User: The target is Complexin-2, from Bacillota: MFYTMEEAAVLGGFLELYLDRDSVDPAVRERHRKFRQGLMRGALERADYEWAAATLGFLRPQWWPEHEDHRALENALLKTRTLASKKE
The starting antibody Fv, numbered sequentially along each chain, is: VH: QVQLQQPGAELVKPGASVKLSCKASGYDFTRDIIHWVKQRPGRGLEWIGRILAETGLIAYNEKFKSKATLTVDKPSSTAYMALSSLTSADSAVYYCARENAFTDYSFDYWGQGTTLTVSS VL: QAVVTQESALTTSPGETVTLTCRSSTGAITKSNYANWVQEKPDHLFTGLIGGTSNRVPGVPARFSGSLIGDKAALTITGGQTEDEAIYFCALDFGLDEVFGGGTKLTVL

Folding the sequences together gives this model.
């Protein structure tokens, strides 16, 4: 697993907070559920990291100033971007 | 390279609606965030909102939430902003601008703007 | 509602270093405001220079740098050139809302 337990928890909790809502497109919610399954099973692929990096980039402004874990979210974002960039 | 193509001008009547386009050409449009910005003379720049092309996630400036609707057509790599119930206050230049979702650049590439004239 | 304030005009000379600033009505600007700097040249030609406070957009000349100075975001042009005469906007992120400053007209004489 490339995420630490703390990174996976913060990442998963943040995504659920903003994407597990009735106002969010059902396709987005389903893609999020598949990402969460892969995260819990340690079975994420390059496409999952690319999806997560784009989604986290879009949502990043929402975690400030109200998120006391903004540093951990920033670290998780940077790791996700790195994992999305790996493998030529 | 990244290019955002916008029509140069639109002329519409008060009370009508208009749909402004922003056609992207370049790398992986579905990972882009497209911002929309309004410019009126002497009033600077106003951020309207943004949309993630991959998913259709949207954030609006509250001021524009009842005025603007953002959409994306992935097959044509085109972002749209619909403006409703047009008045003379909506006459402005409207830009689309790209954010690379994998970096911290919120406005790295800009379209050349569409001049919207709402004239009675 | 946040107000973002910039100098309305600054004058510099070729070869000189000039610093443009960006201030928030809500308090000190931090990295979490993801300060962006954008250049407008005549006929509505906008280009991004800096994002995330200090990250230069690829292709932007190295003389442009971004930083935090005290409570403000800053754009520094080291060794300014005549083609740097333009209007410079900062944009700050306050969560779901981006706010542009009023722009600084830079004159290079």
């Amino acid at each position: 697993m490339f995420y630490t337990m703390e990174e996976a928890a913060v990442l998963g909790g943040f995504l659920e907070l903003y994407l597990d809502r009735d106002s969010v497109d059902p396709a987005v919610r389903e893609r999020h559920r598949k990402f969460r399954q892969g995260l819990m099973r340690g079975a994420l692929e390059r496409a999952d990291y690319e999806w997560a990096a784009a989604t986290l980039g879009f949502l990043r402004p929402q975690w400030w100033p109200e998120h006391e874990d903004h540093r951990a979210l920033e670290n998780a974002l940077l790791k996700t971007r790195t994992l999305a960039s790996k493998k030529e | 390279q990244v290019q955002l193509q916008q029509p140069g001008a639109e002329l519409v009547k008060p009370g009508a609606s208009v749909k402004l386009s922003c056609k992207a050409s370049g790398y992986d449009f579905t990972r882009d965030i497209i911002h929309w910005v309004k410019q009126r003379p002497g009033r600077g720049l106003e951020w309207i909102g943004r949309i993630l092309a991959e998913t259709g996630l949207i954030a609006y400036n509250e001021k524009f939430k009842s005025k603007a609707t953002l959409t994306v057509d992935k097959p044509s790599s085109t972002a749209y902003m619909a403006l409703s119930s047009l008045t003379s206050a909506d006459s402005a230049v409207y830009y689309c601008a790209r954010e690379n979702a994998f970096t911290d650049y919120s406005f790295d590439y800009w379209g050349q703007g569409t001049t919207l004239t709402v004239s009675s | 509602q946040a107000v973002v304030t910039q100098e309305s005009a600054l004058t510099t000379s070729p070869g000189e270093t000039v610093t443009l600033t960006c201030r928030s009505s809500t308090g000190a600007i931090t990295k979490s405001n993801y300060a962006n700097w954008v250049q407008e040249k005549p006929d509505h030609l906008f280009t991004g220079l800096i994002g995330g406070t200090s990250n230069r957009v690829p292709g932007v000349p190295a003389r442009f740098s971004g930083s935090l100075i005290g409570d403000k975001a800053a754009l520094t042009i080291t060794g300014g050139q005549t083609e740097d005469e333009a209007i410079y906007f900062c944009a700050l992120d306050f969560g779901l809302d981006e706010v542009f400053g009023g722009g600084t007209k830079l004159t290079v004489l």

Model: All structures and binding changes described here are computed predictions, not measurements.

User: What does heavy-chain L52A+T55D+I58Y with light-chain S32L do?

Model: It is predicted to be very damaging. Originally, heavy-chain Leu52 in CDR-H2 rests against target Ala54 and Phe58, and heavy-chain Thr55 against target Val28; the other two positions only graze the target. The variant has no reliable pose, and no single mutation can be blamed.

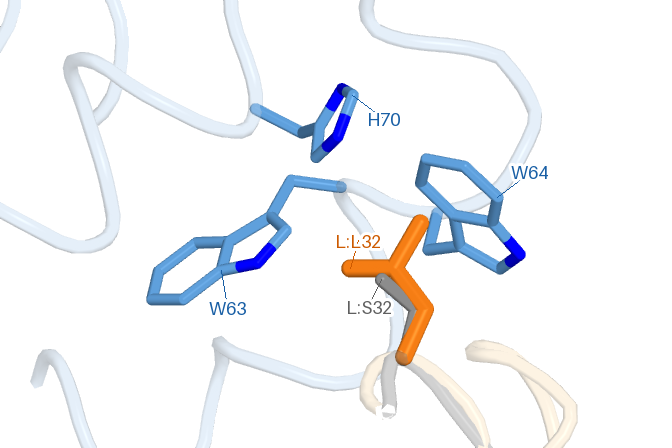
Light-chain S32L is overlaid on the earlier pose, old side chain gray and new orange, with target Trp63, Trp64 and His70 in blue. The close-ups each come from a single predicted structure, whose polar contacts are dashed; the text follows the consensus of the predictions, so the two can differ.

User: And heavy-chain I33Y+T55P+I58P with light-chain L96I?

Model: The calculation strongly disfavors it. Beforehand, heavy-chain Ile33 meets target Phe58 and light-chain Leu96 meets target Gln62. Two prolines might distort CDR-H2, but the variant cannot be placed confidently, so the cause stays open.

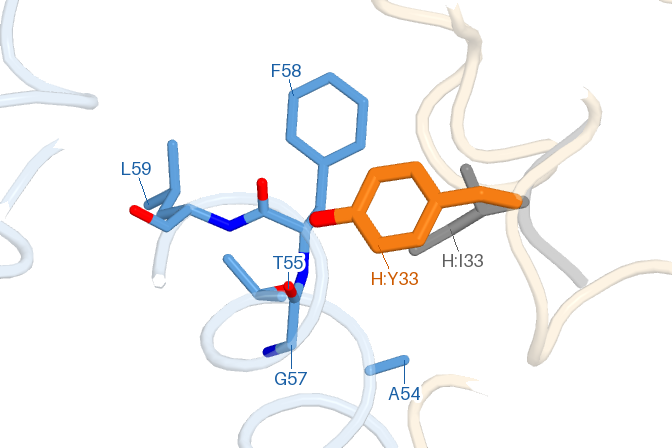
Heavy-chain I33Y is overlaid on the earlier pose near target Ala54 and Phe58.

User: What about heavy-chain T55V+L57W+A59F+F102W?

Model: This round is predicted to weaken binding. Heavy-chain Leu57 starts against target Leu19 and Phe58, and heavy-chain Phe102 against target Glu50, Ala53 and Ala54. Added aromatic bulk may crowd these sites, though no dependable pose shows it.

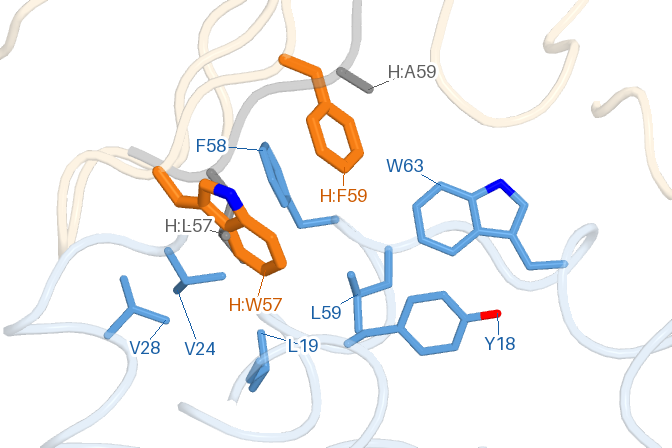
Heavy-chain L57W+A59F appears with target Leu19, Phe58 and Trp63.

User: And heavy-chain L57Y alone?

Model: It is predicted to be very harmful, so the starting sequence remains the working design. No trustworthy pose emerges. The hydrophobic patch of target Leu19 and Phe58 may fit leucine but not a longer ring with a polar tip.

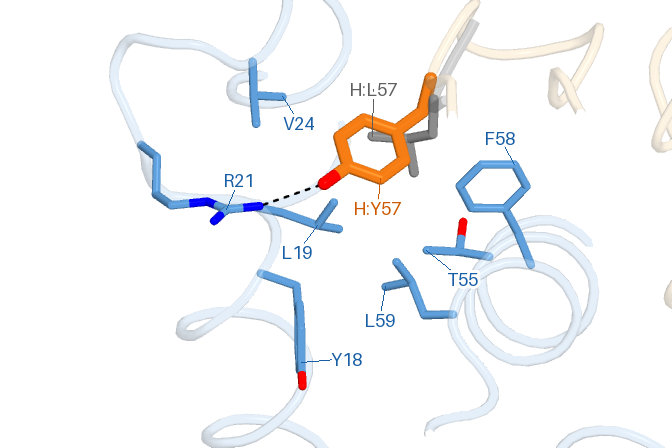
Heavy-chain L57Y is shown with target Tyr18, Leu19 and Phe58.

User: How does heavy-chain E54L fare?

Model: It is predicted to strengthen binding and enters the working design. The CDR-H2 glutamate only grazes target Trp51; leucine lightly touches target Glu50, Trp51 and Ala54. Removing a negative charge near Glu50 while offering Trp51 a nonpolar neighbor plausibly helps.

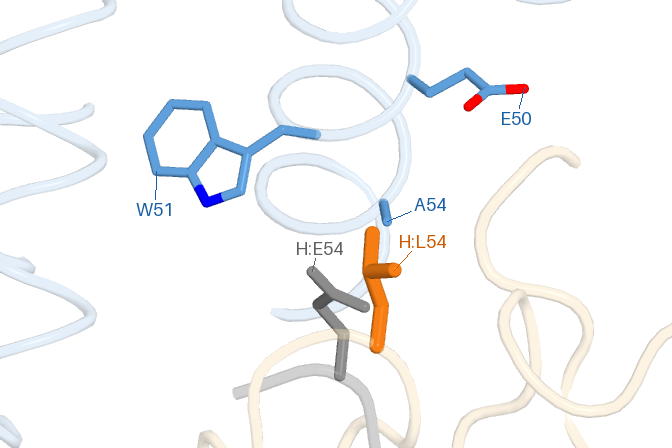
Heavy-chain E54L is drawn with target Glu50, Trp51 and Ala54.

User: What about heavy-chain T55N+T103D+D104N with light-chain S32G?

Model: The set is favored by the calculation and carried forward. Where threonine made only glancing contacts in the working design, heavy-chain Asn55 lies against target Val28 and hydrogen-bonds to target Thr55.

CDR-H3 rearranges around target Arg81: heavy-chain position 103 loses its backbone hydrogen bond, position 104 trades a salt bridge for a hydrogen bond, Ala101 gains a backbone hydrogen bond, and Phe102 gains packing. Light-chain Gly32 loosens the contact serine had with target Gln62 and Trp63. No one mutation can be credited.

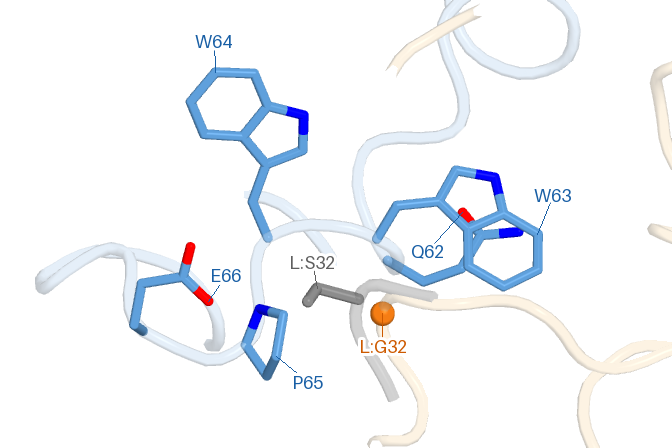
Light-chain S32G appears beside target Gln62, Trp63, Trp64 and Pro65.

User: And light-chain D93F?

Model: It is predicted to be neutral and is not kept. This CDR-L3 position exchanges a salt bridge with target Arg60 for packing against the same arginine, perhaps an even trade.

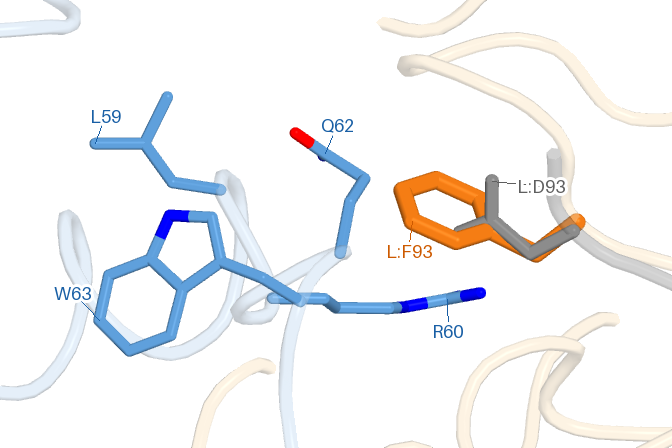
Light-chain D93F is shown with target Arg60 and Trp63.

User: What does heavy-chain L54Y do?

Model: The calculation disfavors it. Leucine by now sits against target Trp51 and Ala54, and tyrosine adds target Glu50. However, heavy-chain Arg31 loses its salt bridge to Glu50, and heavy-chain Phe102 its packing with target Arg81 and Ala84. The ring seems to gain contact at its neighbors' expense.

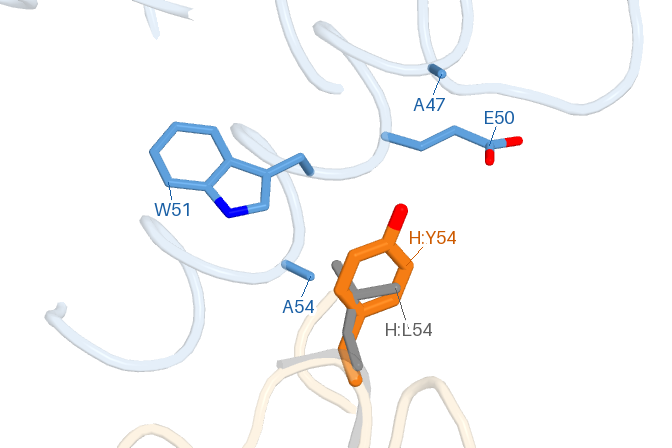
Heavy-chain L54Y is drawn with target Glu50, Trp51 and Ala54.

User: And heavy-chain S106A?

Model: It is predicted to be beneficial and joins the working design. The CDR-H3 serine hydrogen-bonds to target Arg60, whereas alanine scarcely reaches it, so the contacts do not explain the gain.

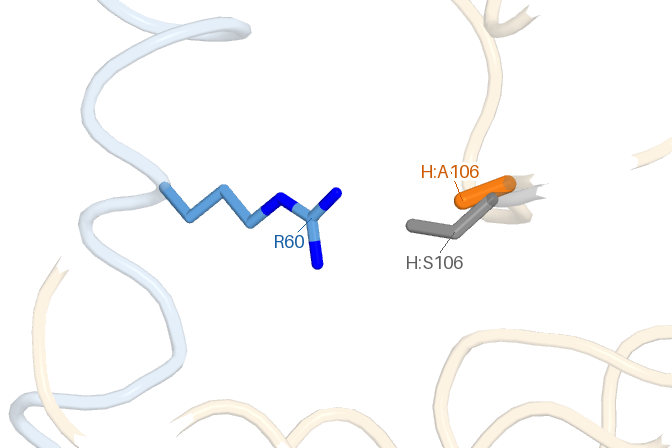
Heavy-chain S106A appears beside target Arg60.

User: How does heavy-chain L57V fare?

Model: It is predicted to weaken binding greatly. Valine keeps target Phe58 but meets target Val28 instead of Leu19. The pose shifts, and heavy-chain Asn55 loses its packing against Val28. The shorter side chain probably cannot span Leu19 and Phe58.

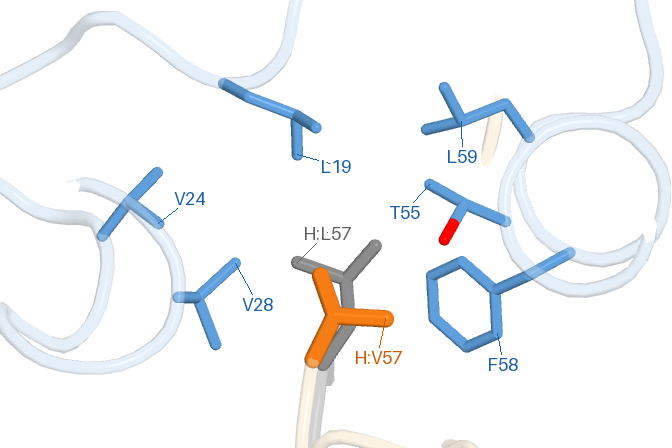
Heavy-chain L57V is shown with target Leu19, Val28 and Phe58.

User: What about heavy-chain L54F?

Model: This mutation is predicted to be deleterious. Phenylalanine extends leucine's contact with target Trp51 to Glu50 and Ala54, and light-chain Asp93 gains a hydrogen bond to target Gln62. These additions do not account for the decline, though it echoes the tyrosine result.

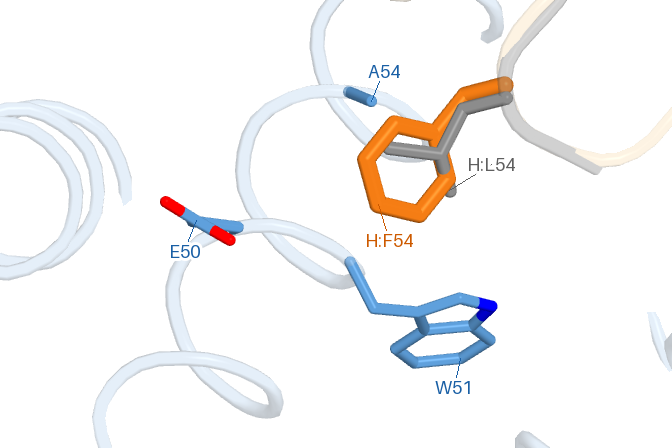
Heavy-chain L54F is drawn with target Glu50, Trp51 and Ala54.

User: And heavy-chain L54V+I58T+D103E with light-chain D93R?

Model: The combination is predicted to be harmful. On the heavy chain, Val54 loses packing with target Trp51, position 58 stays marginal, and Glu103 gains a backbone hydrogen bond to target Arg60. Light-chain Arg93 hydrogen-bonds to the backbone of target Phe58 and Leu59 but puts positive charge beside Arg60, whose salt bridges to light-chain positions 93 and 98 vanish. Repulsion may contribute, although this round does not isolate it.

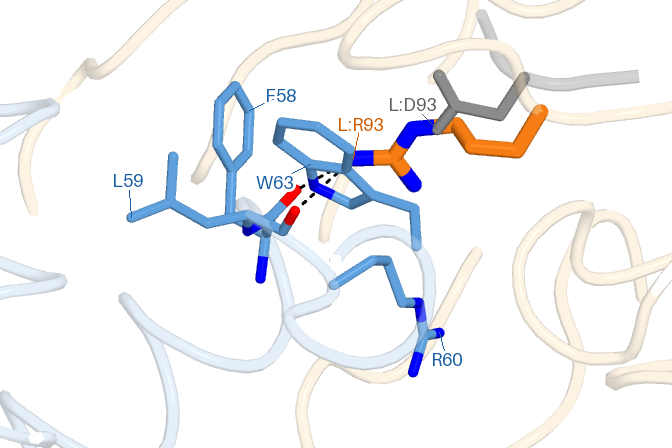
Light-chain D93R appears with target Phe58, Leu59, Arg60 and Trp63.

User: What does heavy-chain R31N do?

Model: Binding is predicted to weaken. Asparagine in CDR-H1 removes a like charge near target Arg46, but reduces the salt bridge with target Glu50 to a hydrogen bond. Heavy-chain Ala101 and Phe102 also each lose a contact with target Arg81. The salt bridge appears worth the nearby repulsion.

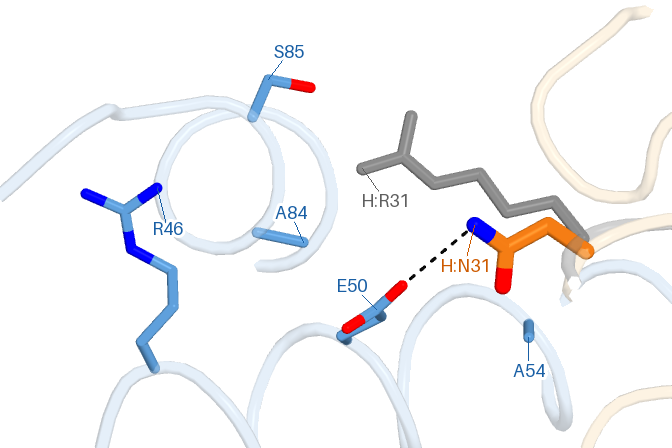
Heavy-chain R31N is shown with target Arg46 and Glu50.

User: And heavy-chain N55Y?

Model: It is strongly disfavored by the calculation. Tyrosine gives up target Val28 and the hydrogen bond to target Thr55, settling against target Trp51 and Ala54. Heavy-chain Leu54 loses Trp51, suggesting competition for one surface, and heavy-chain Phe102 loses packing with target Arg81.

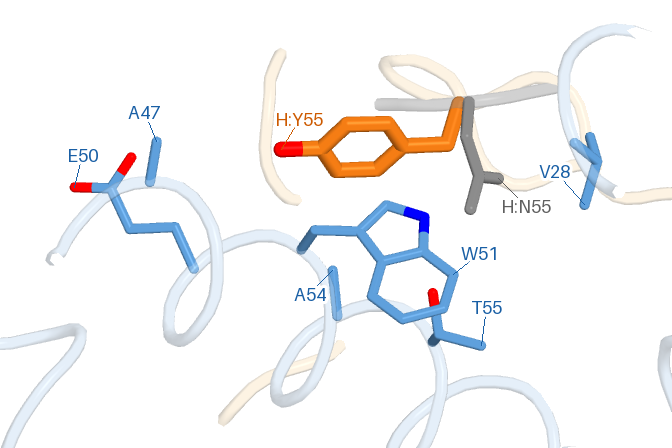
Heavy-chain N55Y is drawn with target Val28, Trp51, Ala54 and Thr55.

User: How does heavy-chain L54Y fare with S106A in place?

Model: It is again predicted to be damaging. Tyrosine adds target Glu50 and Ala54 to leucine's Trp51 contact, but heavy-chain Arg31 loses its salt bridge, while heavy-chain Arg50 and Phe102 lose packing with target Arg60 and Arg81, respectively.

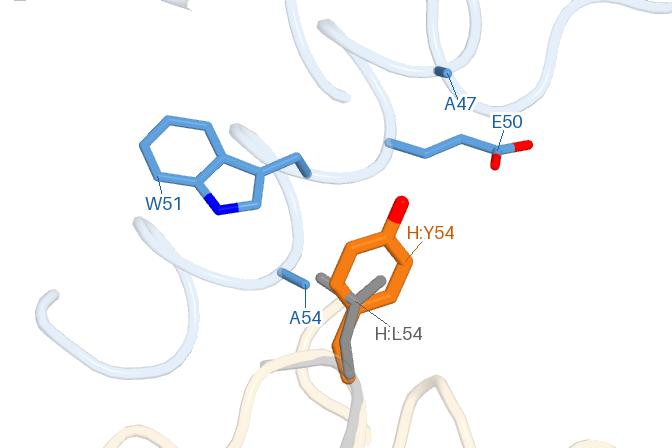
Heavy-chain L54Y appears with target Ala47, Glu50, Trp51 and Ala54.

User: What about heavy-chain F102W?

Model: It is predicted to be highly deleterious. Tryptophan keeps target Ala53, Ala54 and Ala84 and the backbone hydrogen bond to target Arg81. It trades packing with Arg81 for target Glu50, which loses its salt bridge to heavy-chain Arg31. The larger ring probably overfills this alanine-lined site.

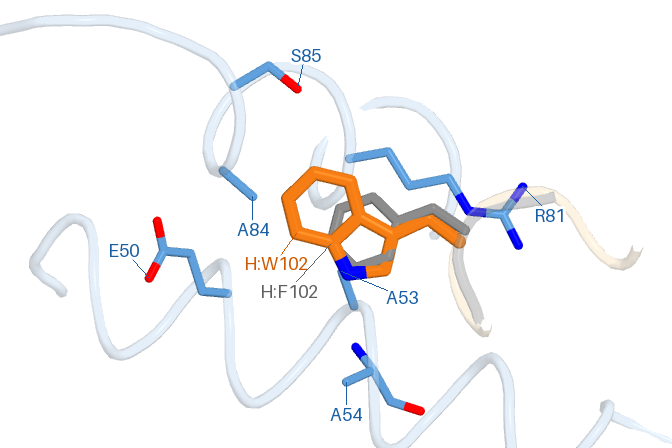
Heavy-chain F102W is shown with target Glu50, Ala53, Arg81 and Ala84.

User: And heavy-chain L57Y on the current working design?

Model: Once more, it is predicted to be very harmful. Leucine bridges target Leu19 and Phe58, while tyrosine yields no credible pose, suggesting that the intervening mutations have not made room for it.

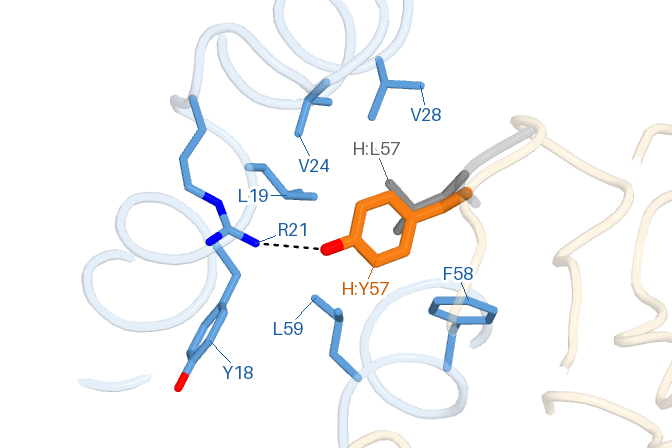
Heavy-chain L57Y is drawn with target Leu19, Val28 and Phe58.

User: Which design comes out best, and what does this target want?

Model: The best carries heavy-chain E54L+T55N+T103D+D104N+S106A and light-chain S32G: VH: QVQLQQPGAELVKPGASVKLSCKASGYDFTRDIIHWVKQRPGRGLEWIGRILALNGLIAYNEKFKSKATLTVDKPSSTAYMALSSLTSADSAVYYCARENAFDNYAFDYWGQGTTLTVSS VL: QAVVTQESALTTSPGETVTLTCRSSTGAITKGNYANWVQEKPDHLFTGLIGGTSNRVPGVPARFSGSLIGDKAALTITGGQTEDEAIYFCALDFGLDEVFGGGTKLTVL

It is predicted to bind much more strongly than the start, with moderate confidence in the modelled interface.

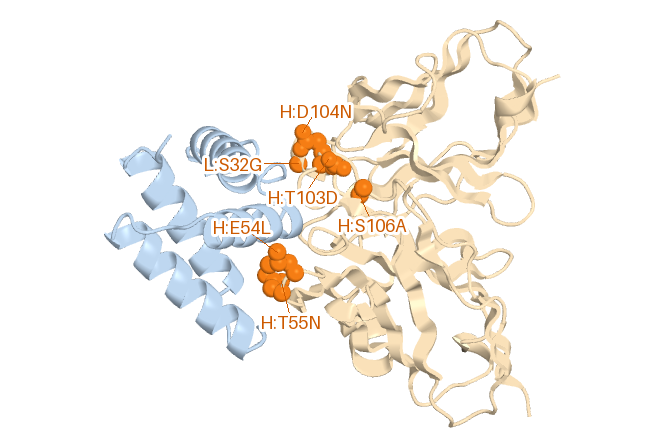
The final complex shows the target in pale blue, the binder in pale orange and the mutated side chains as orange spheres.

The predictions favor closely sized hydrophobic side chains on the heavy chain: Leu57 against target Leu19 and Phe58, Leu54 against target Trp51, and Phe102 among target Ala53, Ala54, Arg81 and Ala84. Heavy-chain Ile33 and Leu52 also cover target Phe58, though neither is tested alone.

Around this core they favor polar partners: heavy-chain Arg31 for target Glu50, heavy-chain Asn55 for target Thr55, and CDR-H3 hydrogen bonds for target Arg81. Target Arg60 pairs with acidic heavy-chain Glu99 and light-chain Asp93 and Glu98, although phenylalanine is tolerated at light-chain 93.

They disfavor aromatic rings at heavy-chain 54, 55 and 57, valine at 57, tryptophan at 102, asparagine at 31, and possibly extra positive charge beside target Arg60.